# A nanobody against a cytidyltransferase-like domain

The site on this cytidyltransferase-like domain-containing protein from Pseudomonadota poses a problem of mixed chemistry. Acidic side chains lie among lysines, exposed backbone and nonpolar patches, so a binder must pair charges and cover hydrophobic surface with the same few loops. All structures and binding outcomes here are computed predictions, not assay measurements.

Target sequence: MKKVITYGTFDLFHFGHLEILRRAKKLGEYLVVAISTDKFNEIKDKKCVYPFEHRINIVEAIKYVDEVIPENNWNQKRHDILKNEIDIFTMGNDWEGKFNDLTDICDVIYLPRTPNISATKIKLINNPLSKIRSFDEH

Starting nanobody: EVQLVESGGGLVQAGGSLGLSCSASGLTVSSYHMGWYRQAPGKQREFVARILRNGKIYYADTVKGRFTISRDNAKNTVYLQMNSLKPEDTAVYYCSSTNPYGDDYWGQGTLVTVSS

Co-folded model of the target and the binder:
């Protein structure tokens, strides 16, 4: 069974999130999604509209997603890959090259994003006077 | 206190069948991803079967078609029915539980020996 992992915040779940999950699932047979906790997002100076519990329940309901795990810190990726027996690590290609140190333990693949859709844009459309830092695409 | 207790291990001849049970206390099996792993002497622990909290079921390729995972929510118990057993299935079998919040519990293991 080929296992895939991807990371993200997945706030204000939108079509771009769905497409990344679909493409990640197609790389293998079992998709693990690590979701940033509210505490980790606070450390990253990132505010979410939906709390961690809502974000995990939404993502776990997506048909491409098999398992959700929490992301609590920057340093857990190697541990997650080994513990979950991950064959493929994947992220959006705005992270291109940033995780190549993981190539000693798994395949690393960067996926194209759906253009012009992000949690930041959705937040600006719904509240154009607010400024929201975009960390959605780890 | 969470406890996972495996039972049903033993000695069985090749081609035979054996049923394992994992009785849980301190957690509700339907709220967790439940699974079976095994470890043969001198080998790494390997995945056998998993039943997700939403009911999806997965098997390792080496056991697919021979093993069946199930759960009984009323008894708070997870089962592994093992058919057409091979000497290569000889291992300590562990019950595991995880959830999206990072909880991760293991049982003590039960030994299965398949003689040729």
């Amino acid at each position: 069974m080929k296992k895939v992992i991807t990371y993200g915040t997945f706030d204000l779940f939108h079509f771009g999130h769905l497409e990344i999950l679909r493409r990640a699932k197609k790389l293998g047979e079992y998709l693990v999604v690590a979701i940033s906790t509210d505490k980790f997002n606070e450390i990253k100076d990132k505010k979410c509209v939906y709390p961690f519990e809502h974000r995990i329940n939404i993502v776990e309901a997506i048909k491409y997603v098999d398992e959700v795990i929490p992301e609590n810190n920057w340093n857990q990726k190697r541990h997650d890959i080994l513990k979950n027996e991950i064959d493929i690590f994947t992220m959006g290609n705005d992270w291109e090259g940033k995780f190549n140190d993981l190539t000693d333990i798994c395949d690393v693949i960067y996926l194209p994003r759906t253009p012009n859709i992000s949690a930041t844009k959705i937040k600006l459309i719904n509240n154009p006077l607010s400024k929201i830092r975009s960390f959605d695409e780890h | 206190e969470v406890q996972l207790v495996e039972s049903g291990g033993g000695l069985v001849q090749a081609g035979g069948s054996l049923g394992l049970s994992c009785s849980a206390s301190g957690l509700t099996v339907s709220s967790y991803h439940m699974g079976w792993y095994r470890q043969a002497p001198g080998k790494q622990r390997e995945f056998v079967a998993r039943i997700l909290r939403n009911g999806k079921i997965y098997y390792a390729d080496t056991v697919k078609g021979r093993f069946t995972i199930s759960r009984d929510n009323a008894k708070n118990t997870v089962y592994l029915q093992m058919n057409s057993l091979k000497p290569e299935d000889t291992a300590v079998y562990y019950c595991s539980s995880t959830n999206p919040y990072g909880d991760d519990y293991w049982g003590q293991g039960t030994l299965v020996t398949v003689s040729s």

Numbering runs sequentially along each chain and follows no antibody scheme. Every edit is in the binder, and each variant is compared with the working design, the best one up to that point.

## The edge of the site at the target's Glu67

The variant with histidine 33 to asparagine in CDR1 and threonine 98 to serine in CDR3 is predicted to be affinity-enhancing. His33 rests against the target's Glu67, whereas the smaller Asn33 only grazes it. Position 98 skims the same glutamate before and after. Elsewhere, the binder's Lys56 comes near the target's Lys25, a like-charge pairing that would not normally help. These contacts do not explain the gain. Both edits enter the working design.

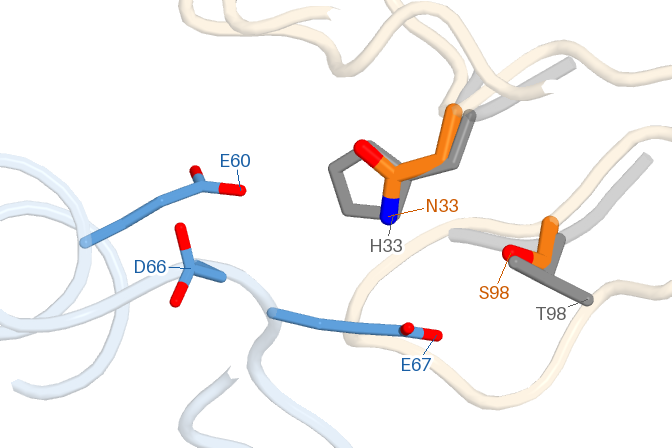
Histidine 33 to asparagine and threonine 98 to serine near the target's Glu60, Asp66 and Glu67, with old side chains gray, new ones orange and target residues blue. Dashes in these pictures mark polar contacts in a single prediction; some don't hold up in repeat predictions, and the text doesn't count them.

## Aromatic rings and salt bridges in CDR2 and CDR3

Predicted affinity for the target after tyrosine 58 to leucine and tyrosine 101 to methionine: greatly reduced. In CDR2, Tyr58 lies against the target's Met1, Tyr30 and Asp66 and hydrogen bonds to that aspartate. In CDR3, Tyr101 covers the target's helical Phe52 and Ile56. Both replacements are nonpolar but lack a flat ring and a hydroxyl, and no reliable complex emerges. Either substitution could be responsible.

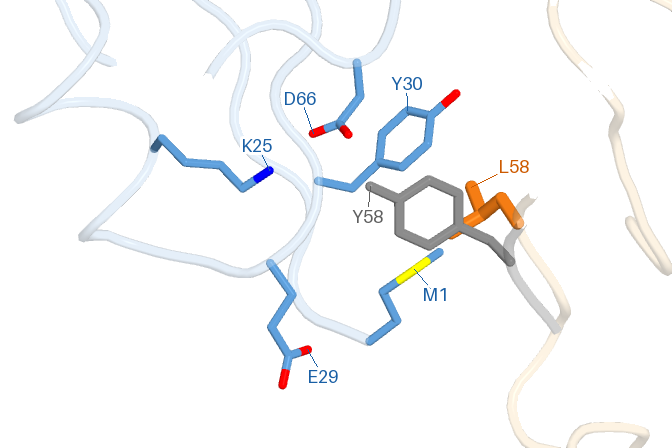
Tyrosine 58 to leucine beside the target's Met1, Tyr30 and Asp66.

With arginine 50 to aspartate and asparagine 99 to isoleucine, modelled binding weakens sharply. Arg50 in CDR2 forms a salt bridge with the target's Glu67 and a hydrogen bond to its Tyr30, while Asn99 in CDR3 only brushes the target's Val68. The variant has no dependable placement. An acid facing Glu67 plausibly turns attraction into repulsion, though the isoleucine may contribute.

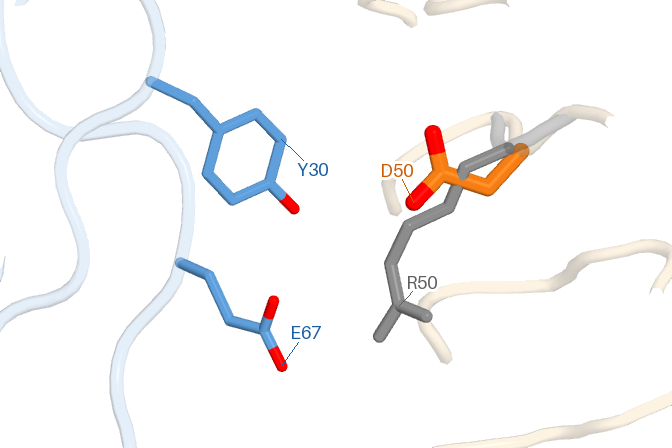
Arginine 50 to aspartate, overlaid on the earlier pose, with the target's Tyr30 and Glu67.

Computed binding to the target after arginine 50 to alanine and aspartate 104 to isoleucine: much reduced. The binder's position becomes uncertain. Neither new side chain is charged, so both the Arg50 bridge to the target's Glu67 and the bridge from Asp104 in CDR3 to the target's Lys83 become impossible. This suggests that losing attraction is costly even without added repulsion.

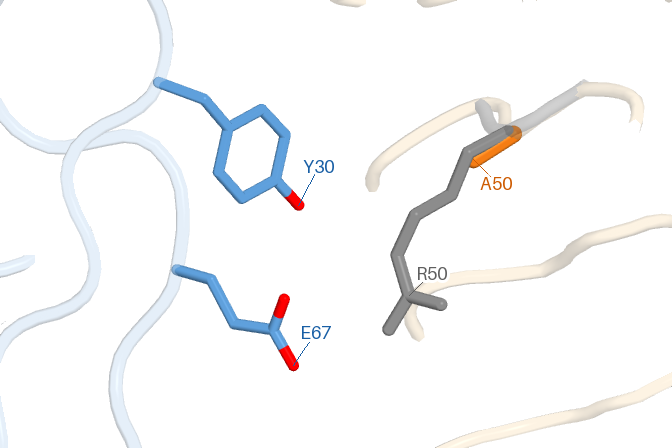
Arginine 50 to alanine, superposed on the earlier pose, facing the target's Tyr30 and Glu67.

Given arginine 53 to lysine and aspartate 104 to glutamine, the binder is expected to bind far less readily. Arg53 in CDR2 both lies against the target's Glu60 and forms a salt bridge with it. Lys53 keeps the bridge but loses the close fit, perhaps because it lacks the broad guanidinium group. Neutral Gln104 trades the bridge to the target's Lys83 for a glancing contact. The cost cannot be divided between them.

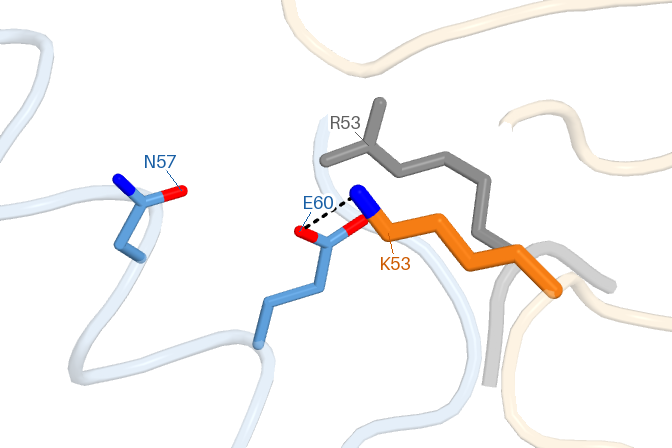
Arginine 53 to lysine near the target's Asn57 and Glu60.

For the variant with arginine 53 to asparagine and tyrosine 58 to histidine, predicted binding strength shrinks steeply. No trustworthy arrangement is found. Asparagine has neither the charge nor the reach that Arg53 offers the target's Glu60. Histidine keeps a ring at 58, but is probably too short to reproduce the tyrosine's hydrogen bond to the target's Asp66.

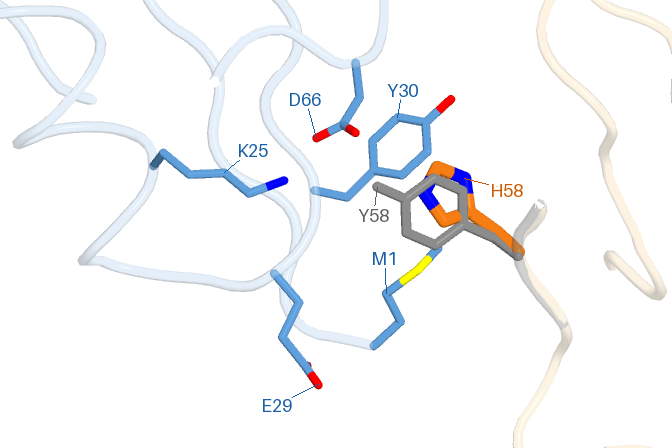
Tyrosine 58 to histidine, placed on the earlier pose, among the target's Met1, Tyr30 and Asp66.

## Nonpolar surface on the target's helix and strands

The variant with arginine 50 to serine and proline 100 to arginine is predicted to be strongly affinity-lowering. Pro100 in CDR3 sits against the target's Ile56 and Val68, where a helix meets a strand. Arginine brings a long, charged chain to this nonpolar spot, while serine cannot form a salt bridge with the target's Glu67. Either could explain why the complex is left unresolved.

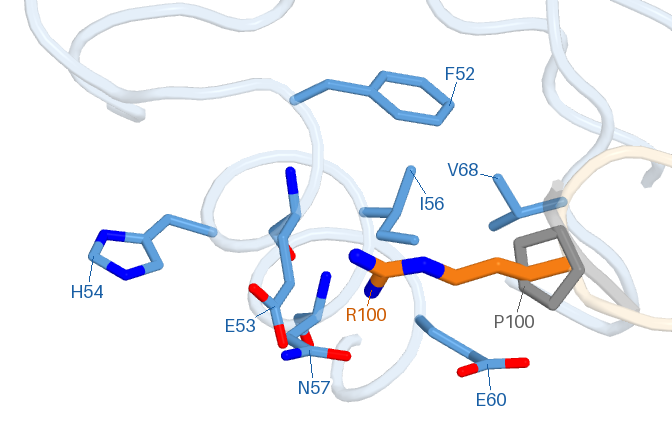
Proline 100 to arginine, overlaid on the earlier pose, near the target's Ile56, Glu60 and Val68.

Modelled affinity after tyrosine 58 to phenylalanine and proline 100 to tryptophan: greatly reduced. Phe58 retains the ring contacts with the target's Met1, Tyr30 and Asp66, but has no hydroxyl for the hydrogen bond. Trp100 leaves the target's Val68 and lies along its helix at Glu53, Ile56 and Asn57. The binder's Tyr101 also loses the target's Ile56, and Arg53 no longer fits snugly against the target's Glu60. The bulky indole may be displacing its neighbors, though the missing hydroxyl could matter too.

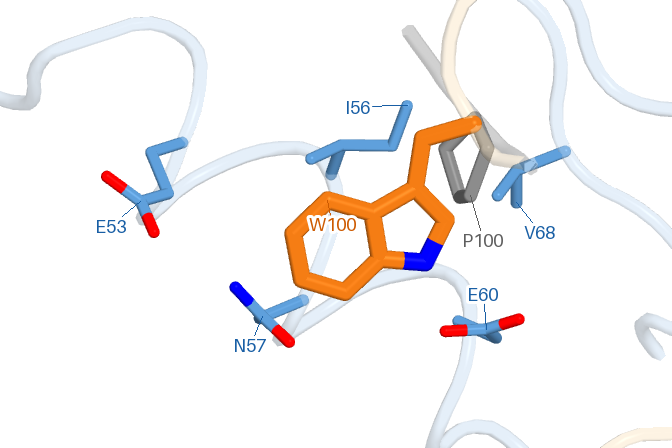
Proline 100 to tryptophan with the target's Glu53, Ile56, Asn57 and Val68.

With leucine 52 to phenylalanine and glycine 102 to aspartate, predicted binding weakens severely. Leu52 in CDR2 nestles against the target's Tyr30 and Asp66, and Gly102 in CDR3 just reaches the target's Pro70. The variant cannot be placed with confidence. A larger ring may crowd the leucine's space, or aspartate may restrict a loop shape that glycine allows.

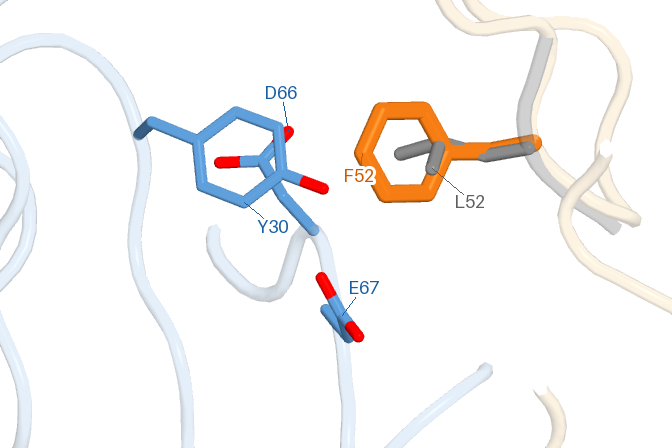
Leucine 52 to phenylalanine, superposed on the earlier pose, beside the target's Tyr30, Asp66 and Glu67.

## CDR3 beside the target's Lys83

Computed binding after aspartate 103 to asparagine and aspartate 104 to glutamate: improved. Position 103 makes no consistent target contact in either form. Glu104 preserves the salt bridge to the target's Lys83 with a side chain one methylene longer. In CDR2, Asn54 gains a hydrogen bond to the backbone of the target's Val65, while Arg50 loses its bond to the target's Tyr30. Extra reach may let the binder settle differently, or shedding a negative charge may suit this acidic site. Both edits join the working design.

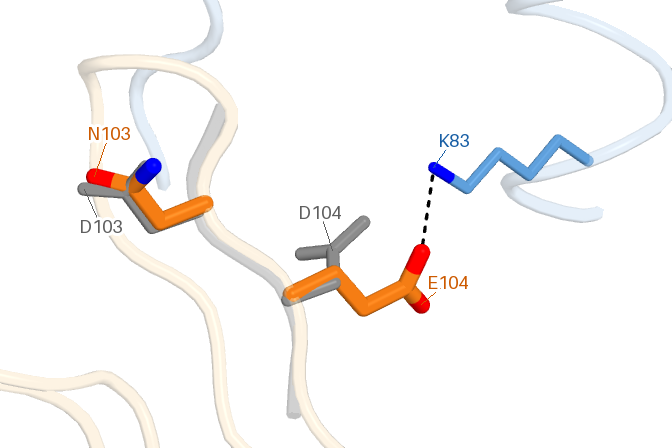
Aspartate 104 to glutamate and aspartate 103 to asparagine, with the target's Lys83.

## Along the target from Glu60 to Val68

Carrying asparagine 33 to histidine and arginine 53 to tyrosine, the binder is predicted to bind much less readily. The modelled complex is unreliable. Histidine restores the starting residue beside the target's Glu67, while tyrosine offers no positive charge to the target's Glu60. Since the starting design accommodates His33, the tyrosine is the likelier cause.

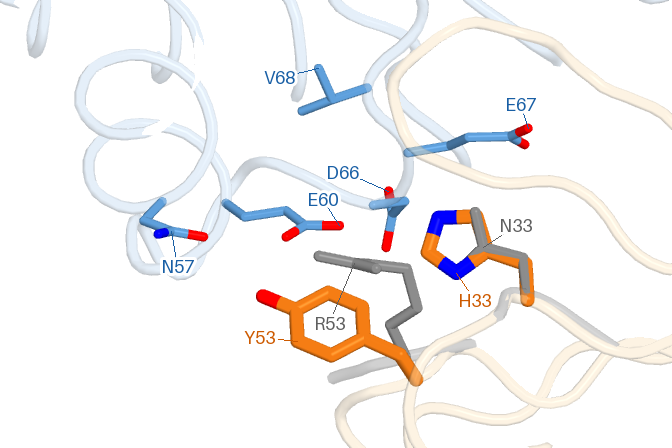
Arginine 53 to tyrosine and asparagine 33 to histidine, placed on the earlier pose, near the target's Glu60 and Glu67.

For the variant with arginine 53 to histidine and tyrosine 58 to valine, expected binding strength falls a long way. His53 stays against the target's Glu60, but a hydrogen bond replaces the salt bridge. In the working design, Tyr58 now hydrogen bonds to both Lys25 and Asp66 of the target; Val58 keeps only its contacts with Met1 and Tyr30. The binder's Leu52 loses Tyr30, and its Asn54 and Lys56 lose their bonds to the target's backbone at Val65 and Lys63, respectively. Tyr101 gains contact with the target's Glu53, but CDR2 as a whole appears to loosen.

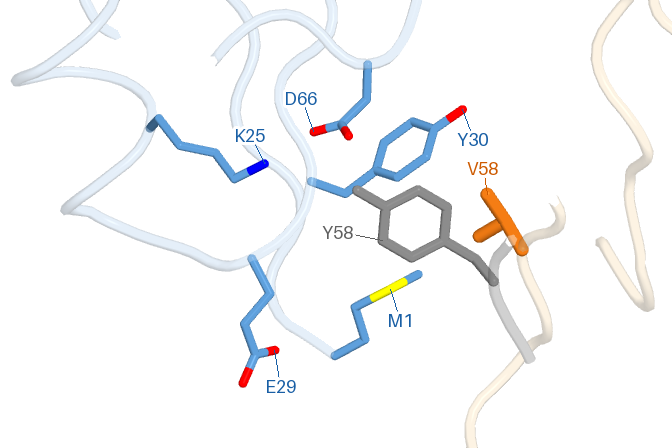
Tyrosine 58 to valine among the target's Met1, Lys25, Tyr30 and Asp66.

The variant with tyrosine 58 to tryptophan and proline 100 to tyrosine is modelled as strongly affinity-lowering. It yields no convincing binding geometry. Tryptophan lacks the hydroxyl that serves the target's Lys25 and Asp66, and tyrosine is much bulkier than the proline against the target's Ile56 and Val68. More aromatic surface seems no substitute for fit.

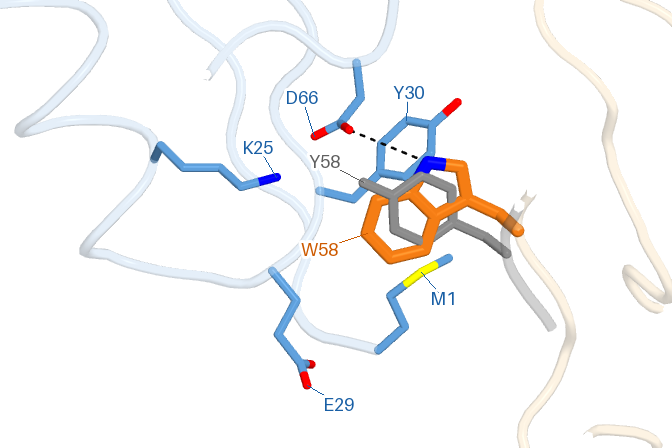
Tyrosine 58 to tryptophan near the target's Met1, Lys25, Tyr30 and Asp66.

Predicted affinity after leucine 52 to isoleucine and arginine 53 to lysine: greatly reduced. Ile52, branched closer to the backbone, keeps the target's Asp66 but loses its Tyr30. Lys53 again bridges to the target's Glu60 without lying against it. The binder's Arg50 gains a hydrogen bond and close contact with Tyr30, and Pro100 reaches Glu60, but Asn54 and Lys56 both release the backbone of the target's Val65. Even conservative edits appear able to shift this loop.

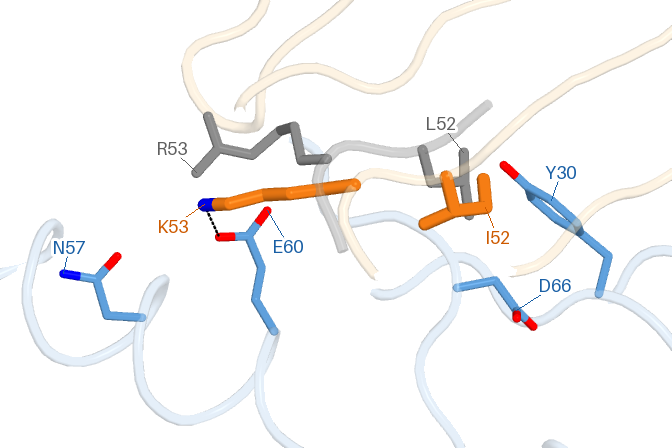
Leucine 52 to isoleucine and arginine 53 to lysine, with the target's Tyr30, Glu60 and Asp66.

With arginine 53 to lysine and asparagine 54 to isoleucine, computed binding weakens sharply. Lys53 once more retains only the salt bridge to the target's Glu60. Ile54 has no side-chain amide, so the hydrogen bond to the target's Val65 backbone gives way to faint contact with Val65 and Glu60. Lys53 is suspect, but it never appears without another edit.

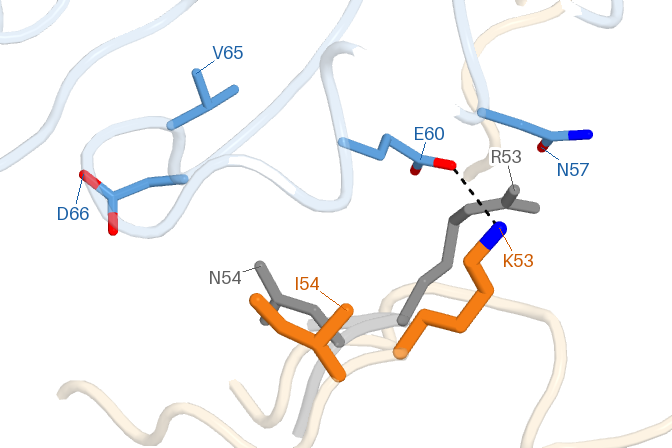
Arginine 53 to lysine and asparagine 54 to isoleucine beside the target's Glu60 and Val65.

Modelled binding after arginine 50 to glycine and proline 100 to tyrosine: much reduced. The binder has no well-defined position. Glycine removes the side chain that pairs with the target's Glu67, and tyrosine may crowd the target's Ile56 and Val68. Both edits could also make their loops more flexible.

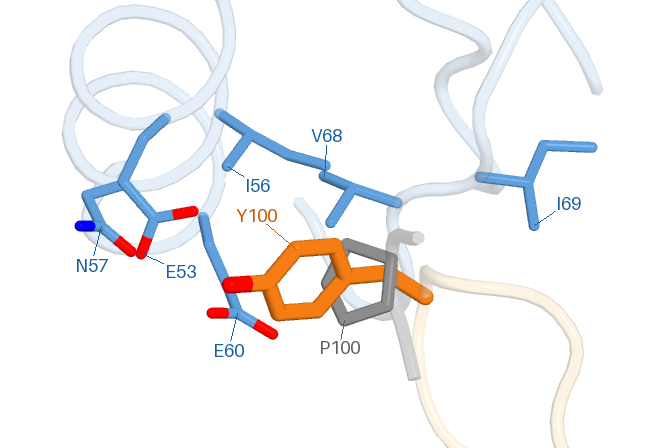
Proline 100 to tyrosine near the target's Ile56, Glu60 and Val68.

## What this target wants

The best design overall carries histidine 33 to asparagine, threonine 98 to serine, aspartate 103 to asparagine and aspartate 104 to glutamate. Its predicted binding is far better than that of the starting nanobody, and its interface is modelled with confidence.

Final nanobody: EVQLVESGGGLVQAGGSLGLSCSASGLTVSSYNMGWYRQAPGKQREFVARILRNGKIYYADTVKGRFTISRDNAKNTVYLQMNSLKPEDTAVYYCSSSNPYGNEYWGQGTLVTVSS

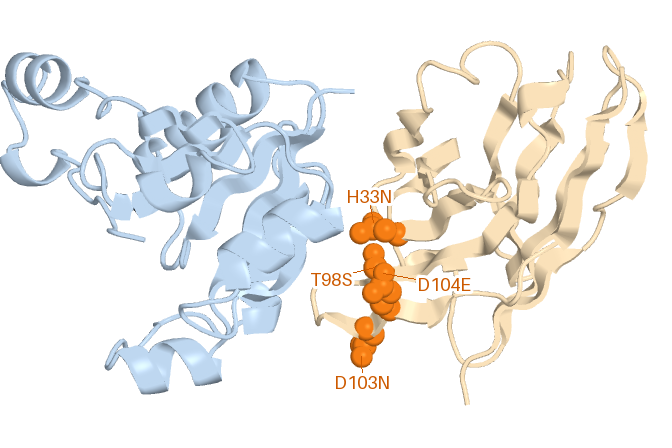
The whole final complex, with the target pale blue, the binder pale orange and side chains that differ from the start as orange spheres.

Because edits come in pairs, preferences at single positions are inferences. The predictions favor a CDR2 with arginines at 50 and 53, facing the target's Glu67 and Glu60. They favor leucine at 52 against the target's Tyr30 and Asp66, and tyrosine at 58, whose ring covers the target's Met1 and Tyr30 while its hydroxyl reaches Lys25 and Asp66. The binder's Asn54 and Lys56 hydrogen bond to the target's loop backbone, and Lys56 also pairs with Asp66. Framework Phe47 adds contact with the target's Met1.

In CDR3, the predictions favor compact proline at 100 against the target's Ile56 and Val68, tyrosine at 101 over its Phe52 and Ile56, and an acid at 104 for its Lys83, glutamate in the best design. They disfavor replacing either arginine, even with lysine at 53, as well as exchanging Tyr58 or Leu52, adding bulk at 100 or neutralizing 104. The predicted gains come with modest polar edits at the margins that leave the salt bridges and nonpolar core in place.